# Editing a minibinder against GspM

The target is GspM, a type II secretion system protein from the Burkholderia cepacia complex. The site combines an exposed β-strand edge with a largely hydrophobic helical face.

Target sequence: QMTEQANEARSLAAAAQGVAPTGIALRDALTSSLSDHGFAAAQVQVVGNGVQIPLKNAAFPAWTQWVDDVRKQFKVQVAEAHATALKEDGQVDLTVVMQPSSANNK

Starting binder, 73 residues: SNFSIDLKIEDLDDEEDTTIKAEFYENGDTITIEIEIVRGGKRADIKTTIPKDSDSWSLVLEMISYFIDLFLS

Structure prediction before any mutation:
Amino acid sequence: QMTEQANEARSLAAAAQGVAPTGIALRDALTSSLSDHGFAAAQVQVVGNGVQIPLKNAAFPAWTQWVDDVRKQFKVQVAEAHATALKEDGQVDLTVVMQPSSANNK
Amino acid sequence: SNFSIDLKIEDLDDEEDTTIKAEFYENGDTITIEIEIVRGGKRADIKTTIPKDSDSWSLVLEMISYFIDLFLS
């Protein structure tokens, strides 16, 4: 837990300086962010310098709020998303792949 | 399970003019919507499959709109 908080602090400092976190640091930062947005059961998987996040039974509006927040806070972008409908209105199963928005994209 | 949506965003080798292409086609009791947007050296592909009589059309259109806005922002 102490290691998670330290990694989150490093990720926020790097993003403030325009350096996007990657890999394990990104995973730890997004894990904390997901928990804060009500997705505490989410398991963030490292894929290269980015992450893949499967979410079961997610409320789509809540998910969009999370995406918008972390795009700005951690300078990440969505590379892929897949959604399927659930029985409950507004509820979906989602998988998102996010990658750092570093300068090598321009 | 009333629908599925796939979004994929890729970098292109060359920068191209902005284009938007949308195709809608019927396949039995489902409609497929395919949207391709090219802007700023990137391409977004959105593919949606939904039953014609789905109760989820409002949600699907909201999700498509969000993915388009996400790409354009």

The binder's first strand pairs with the backbone of target Ala79, Ala81, Ala83 and Ala85, while its helix lies against target Phe60, Trp63 and their neighbours. Each step edits the best design so far, called the template, and is compared with it. All structures and binding effects here are computed, not measured.

## Step 1: S1L+I9D

Binder Ser1 has no lasting target contact, while Ile9 pairs with the backbone of target Ala79. The binder is changed by S1L+I9D, and what follows for predicted binding is severe impairment.

The binder shifts, Asp9 leaves the target, and pairing with target Ala83 and Ala85 is lost. A charge may suit position 9 poorly.

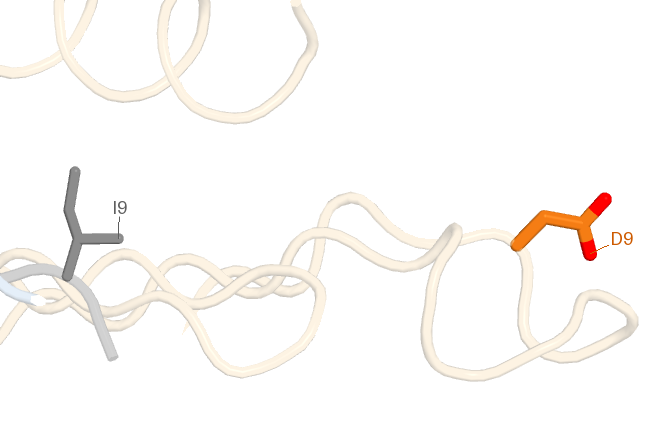
I9D, with the old binder overlaid on the new pose: old side chains are gray, new ones orange and target residues blue, though none is near enough to draw here. Each close-up shows one of several predicted models, with close polar atoms joined by dashes; the discussion ignores those that don't recur across predictions.

## Step 2: Y66L+S73A

Binder Tyr66 rests against target Phe60, Trp63, Thr64 and Asp68, hydrogen-bonding to the last, and binder Ser73 bonds to target Arg71. In the Y66L+S73A variant, the modelled hold on the target is far weaker.

No reliable pose emerges. Losing the broad ring and both hydroxyls is a plausible cause.

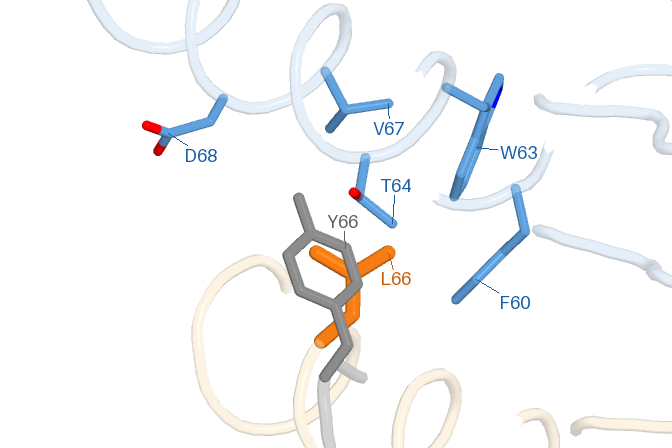
Y66L beside target Phe60, Trp63, Thr64, Val67 and Asp68.

## Step 3: N2V+F67V

Binder Asn2 touches target Ala85, and Phe67, on the binder's helix, meets target Trp63 and Ala81. Here's what N2V+F67V does: it sharply lowers predicted affinity.

The binder cannot be placed with confidence. Valine may be too short to bridge the target's helix and strand from position 67.

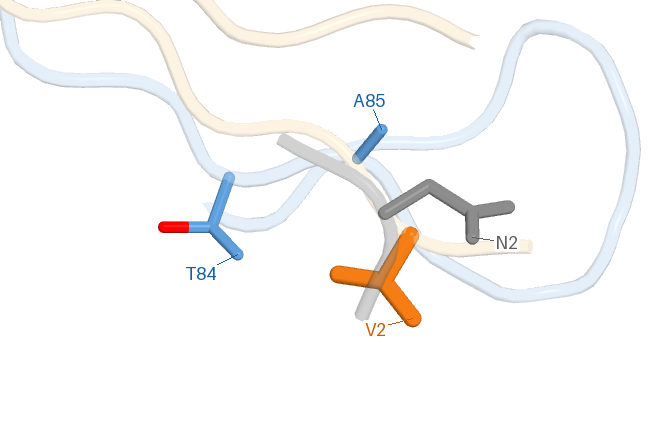
N2V beside target Thr84 and Ala85.

## Step 4: L7Y+T49A

Binder Leu7 meets target Ala81 through both backbone and side chain; Thr49, in the binder's fourth strand, has no stable contact. With L7Y+T49A, computed binding is enhanced, and this variant becomes the template.

Tyr7 keeps the backbone bond and reaches target Val78, while binder Lys8 settles against target Glu80. Ala49 stays off the interface, so the larger ring is the likelier contributor, though neither edit is tested alone.

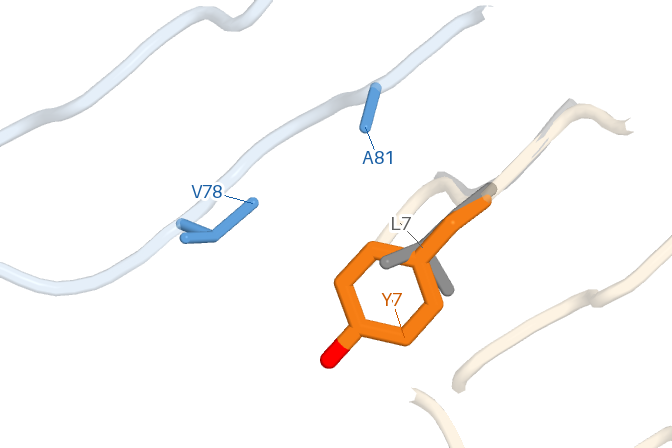
L7Y beside target Val78 and Ala81.

## Step 5: I5F+Y7K

Binder Ile5 pairs with and leans on target Ala83, and Tyr7 engages target Val78 and Ala81. In the I5F+Y7K variant, the predicted hold is much weaker.

The pose moves, and neither new residue keeps contact. Extra bulk at position 5 or charge at 7 probably disrupts the paired strands.

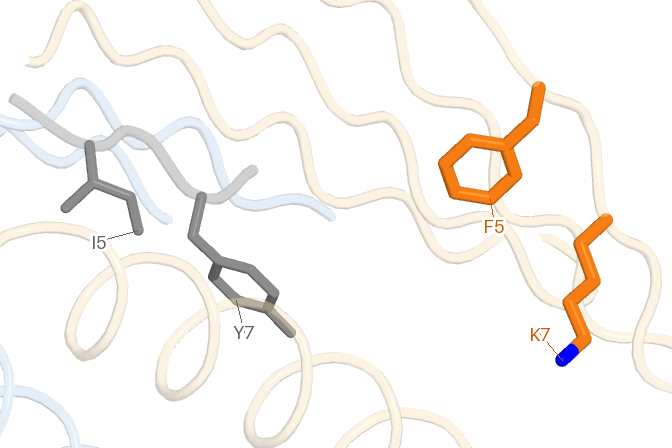
I5F+Y7K, with the old binder overlaid on the new pose and no target residue within range.

## Step 6: N2D+M63V

Binder Asn2 hydrogen-bonds to the backbone of target Ala85, and Met63, on the binder's helix, contacts target Phe60 and Val92. N2D+M63V lowers the expected affinity.

Asp2 only grazes target Ala85, and Val63 keeps target Phe60 but loses Val92, suggesting that methionine's reach matters.

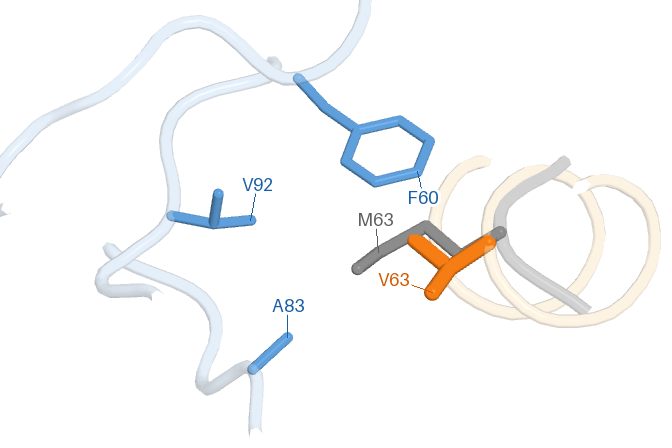
M63V beside target Phe60, Ala83 and Val92.

## Step 7: L61E+M63V

Binder Leu61 has no regular target partner, whereas Met63 spans target Phe60 and Val92. The binder is changed by L61E+M63V, and the predicted result is impaired binding.

Glu61 stays off the target, and Val63 again misses target Val92. The repeat with a different companion edit points toward the shortened side chain.

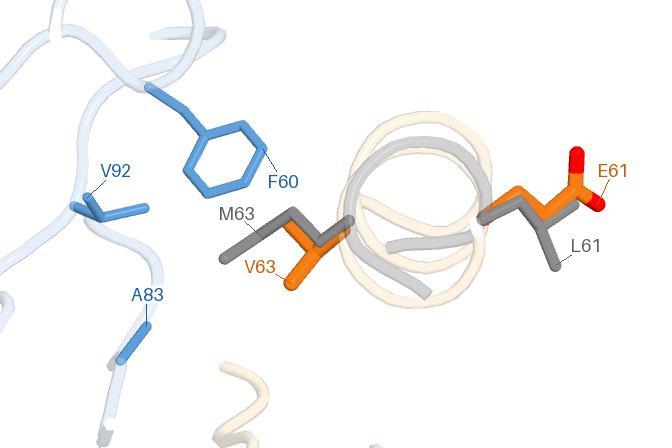
L61E+M63V with target Phe60, Ala83 and Val92.

## Step 8: Y7W+K8N

Binder Tyr7 lies against target Val78, and Lys8 against target Glu80. In the Y7W+K8N variant, the computed hold is far weaker.

Trp7 keeps the strand pairing and contacts target Val78, Glu80 and Ala81, while Asn8 only brushes target Ala79 and Glu80. Losing a positive charge near Glu80 may hurt, but the contacts do not explain so large a drop.

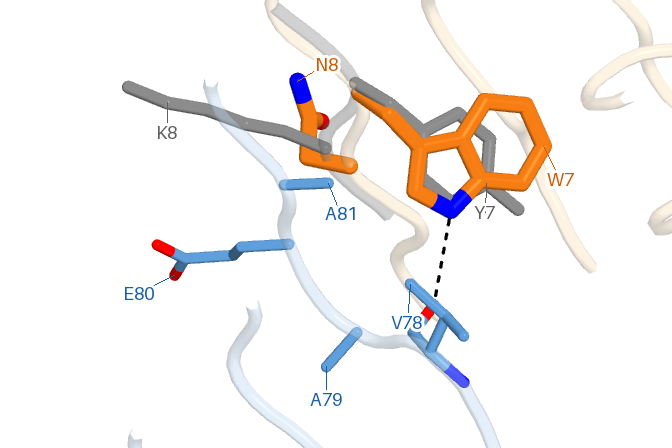
Y7W+K8N beside target Val78, Ala79, Glu80 and Ala81.

## Step 9: I9K+S73E

Binder Ile9 pairs with target Ala79, and the binder's terminal Ser73 bonds to target Arg71. Here's what I9K+S73E does: it greatly lowers modelled affinity.

No dependable pose is found. Glutamate could in principle complement arginine, so suspicion falls on another charge at position 9.

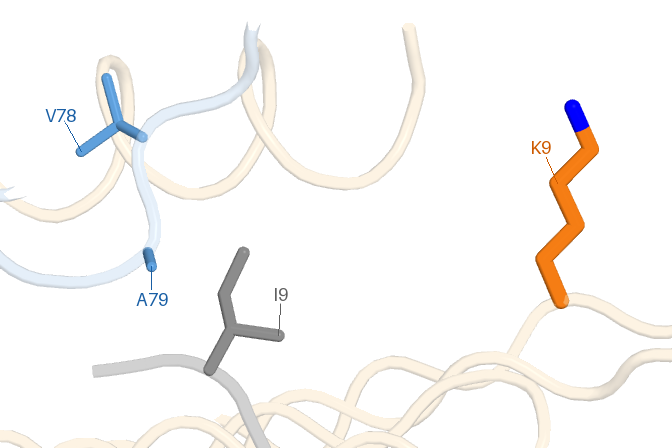
I9K overlaid on the earlier design's pose, beside target Val78 and Ala79.

## Step 10: I5T+S73A

Binder Ile5 sits on target Ala83, and Ser73 hydrogen-bonds to target Arg71. What follows from I5T+S73A is a large loss of predicted binding.

Thr5 disengages and Ala73 scarcely reaches target Arg71. Binder Arg43 and Asp45 take over the target's strand edge, perhaps because the smaller, more polar threonine anchors the first strand poorly.

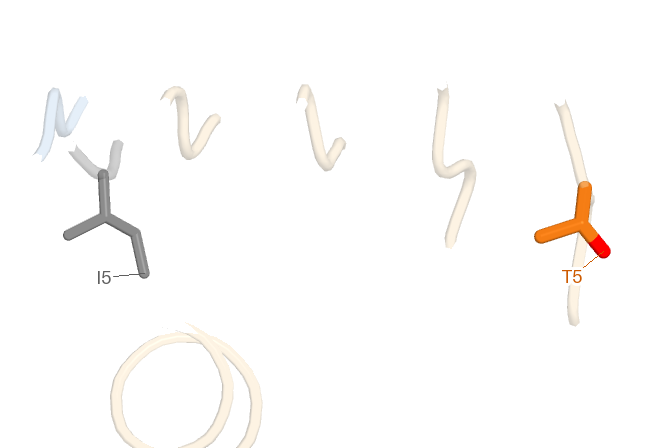
I5T, with the old binder overlaid on the new pose and no target residue nearby.

## Step 11: Y7R+K42G

Binder Tyr7 engages target Val78 and Ala81, while Lys42, in the fourth strand, just brushes target Gln77. In the Y7R+K42G variant, the expected hold is much weaker.

Arg7 loses contact, Gly42 skims target Val78 and Ala79, and binder Arg43 and Asp45 again occupy the strand edge. Like lysine, arginine seems ill suited to this nonpolar patch.

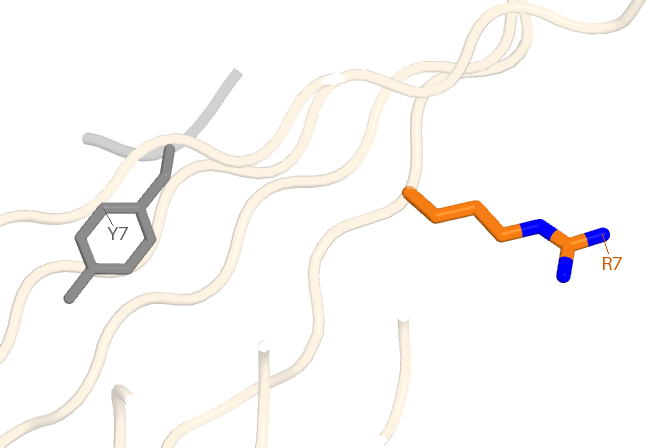
Y7R, with the old binder overlaid on the new pose and no target residue close enough to show.

## Step 12: I9V+L59D

Binder Ile9 pairs with target Ala79, and Leu59, on the helix, touches target Phe60 and Gly90. I9V+L59D keeps predicted affinity about the same, so the template stays.

Val9 preserves the backbone bond. Asp59 gives up leucine's packing and approaches the like-charged target Asp89. New contacts, from binder Tyr7 to target Ala81 and binder Phe67 to target Phe60, may offset this and other losses.

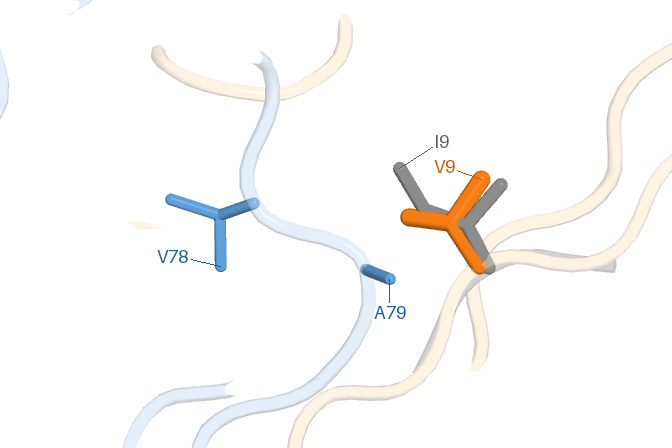
I9V beside target Val78 and Ala79.

## Step 13: Y7D+Y66F

Binder Tyr7 covers target Val78, while Tyr66 lies on the target's helix and bonds to its Asp68. The binder is changed by Y7D+Y66F, and modelled binding is severely impaired.

Phe66 still lies on the helix but lacks the hydrogen bond. Asp7 disengages and the binder repositions, consistent with the other charged residues at position 7.

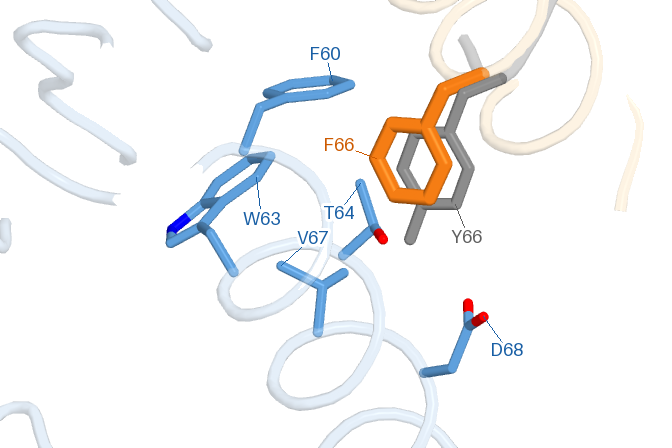
Y66F beside target Phe60, Trp63, Thr64, Val67 and Asp68.

## Step 14: S4T+M63V

Binder Ser4 lightly touches target His82, Ala83 and Thr84, and Met63 contacts target Phe60 and Val92. In the S4T+M63V variant, the predicted hold is far weaker.

The pose shifts, Thr4 has no lasting contact, and Val63 retains only target Phe60. The drop exceeds those of the other M63V variants, so threonine may add its own penalty.

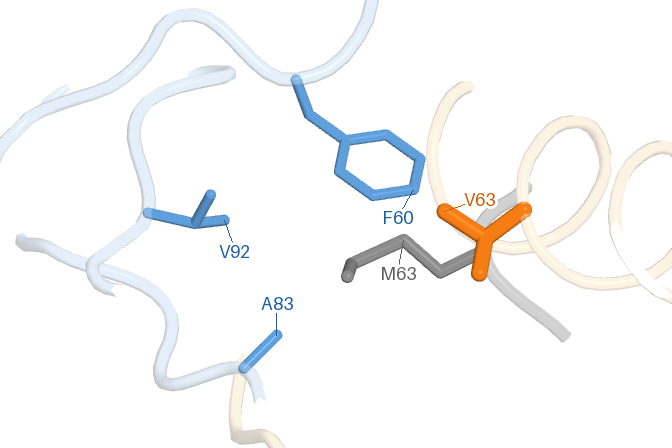
M63V with target Phe60, Ala83 and Val92.

## Step 15: I5L+F67I

Binder Ile5 rests on target Ala83, and Phe67 on target Trp63 and Ala81. Here's what I5L+F67I does: it lowers computed affinity.

Leu5 keeps the backbone bond but not the packing, and Ile67 loses steady contact. Both remain hydrophobic, so shape appears to matter too.

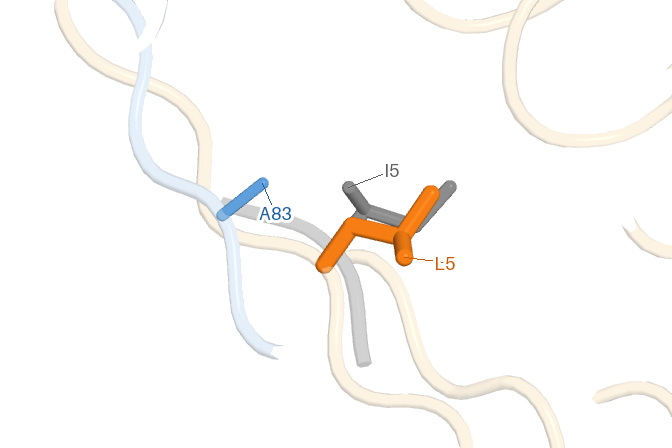
I5L beside target Ala83.

## Step 16: I9V+S58E

Binder Ile9 pairs with target Ala79, while Ser58, on the helix, has no stable contact. With I9V+S58E, predicted binding is enhanced, and the variant becomes the template.

Val9 keeps the pairing and Glu58 stays off the target. Binder Ser4 gains a hydrogen bond to target Thr84, and Tyr7 now also nestles against target Ala81. The strand may sit more snugly, but neither edit's own contacts explain the gain.

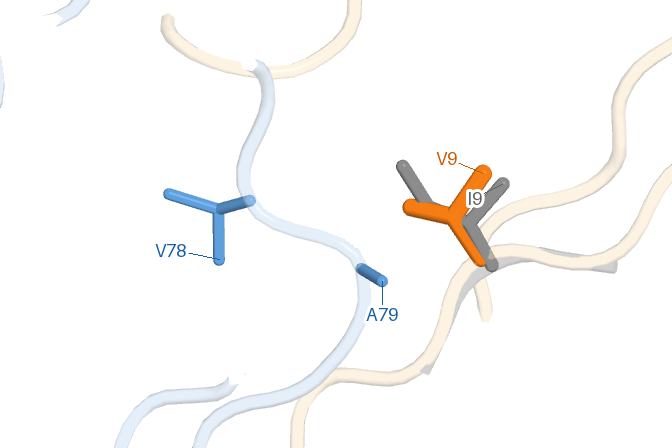
I9V with target Val78 and Ala79.

## The resulting design

The best design overall carries L7Y+I9V+T49A+S58E. Its interface is modelled with confidence, and it is predicted to bind far better than the starting binder.

Final sequence: SNFSIDYKVEDLDDEEDTTIKAEFYENGDTITIEIEIVRGGKRADIKTAIPKDSDSWELVLEMISYFIDLFLS

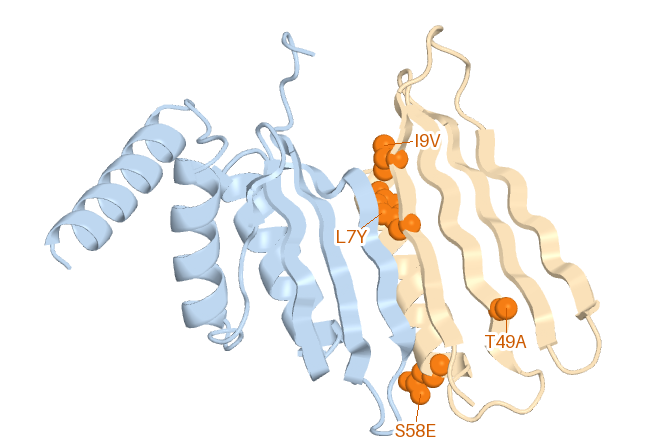
The final complex, with the target pale blue, the binder pale orange and side chains that differ from the start as orange spheres.

## What GspM wants from a binder

Because the edits come in pairs, preferences at single positions are inferences. The predictions favor a binder strand whose positions 3, 5, 7 and 9 pair with target Ala85, Ala83, Ala81 and Ala79. Phenylalanine stays at 3 throughout, isoleucine fares best at 5, tyrosine at 7 reaches target Val78, and valine or isoleucine suits 9. Lysine at 8 complements target Glu80.

On the binder's helix, they favor a long methionine at 63 for target Phe60 and Val92, tyrosine at 66 for packing and a bond to target Asp68, and phenylalanine at 67 against target Trp63. Binder Leu70 and Ser73 complete the interface at target Arg71.

They disfavor charge at binder positions 7 and 9, reshaping 5, and smaller side chains at 63, 66 and 67.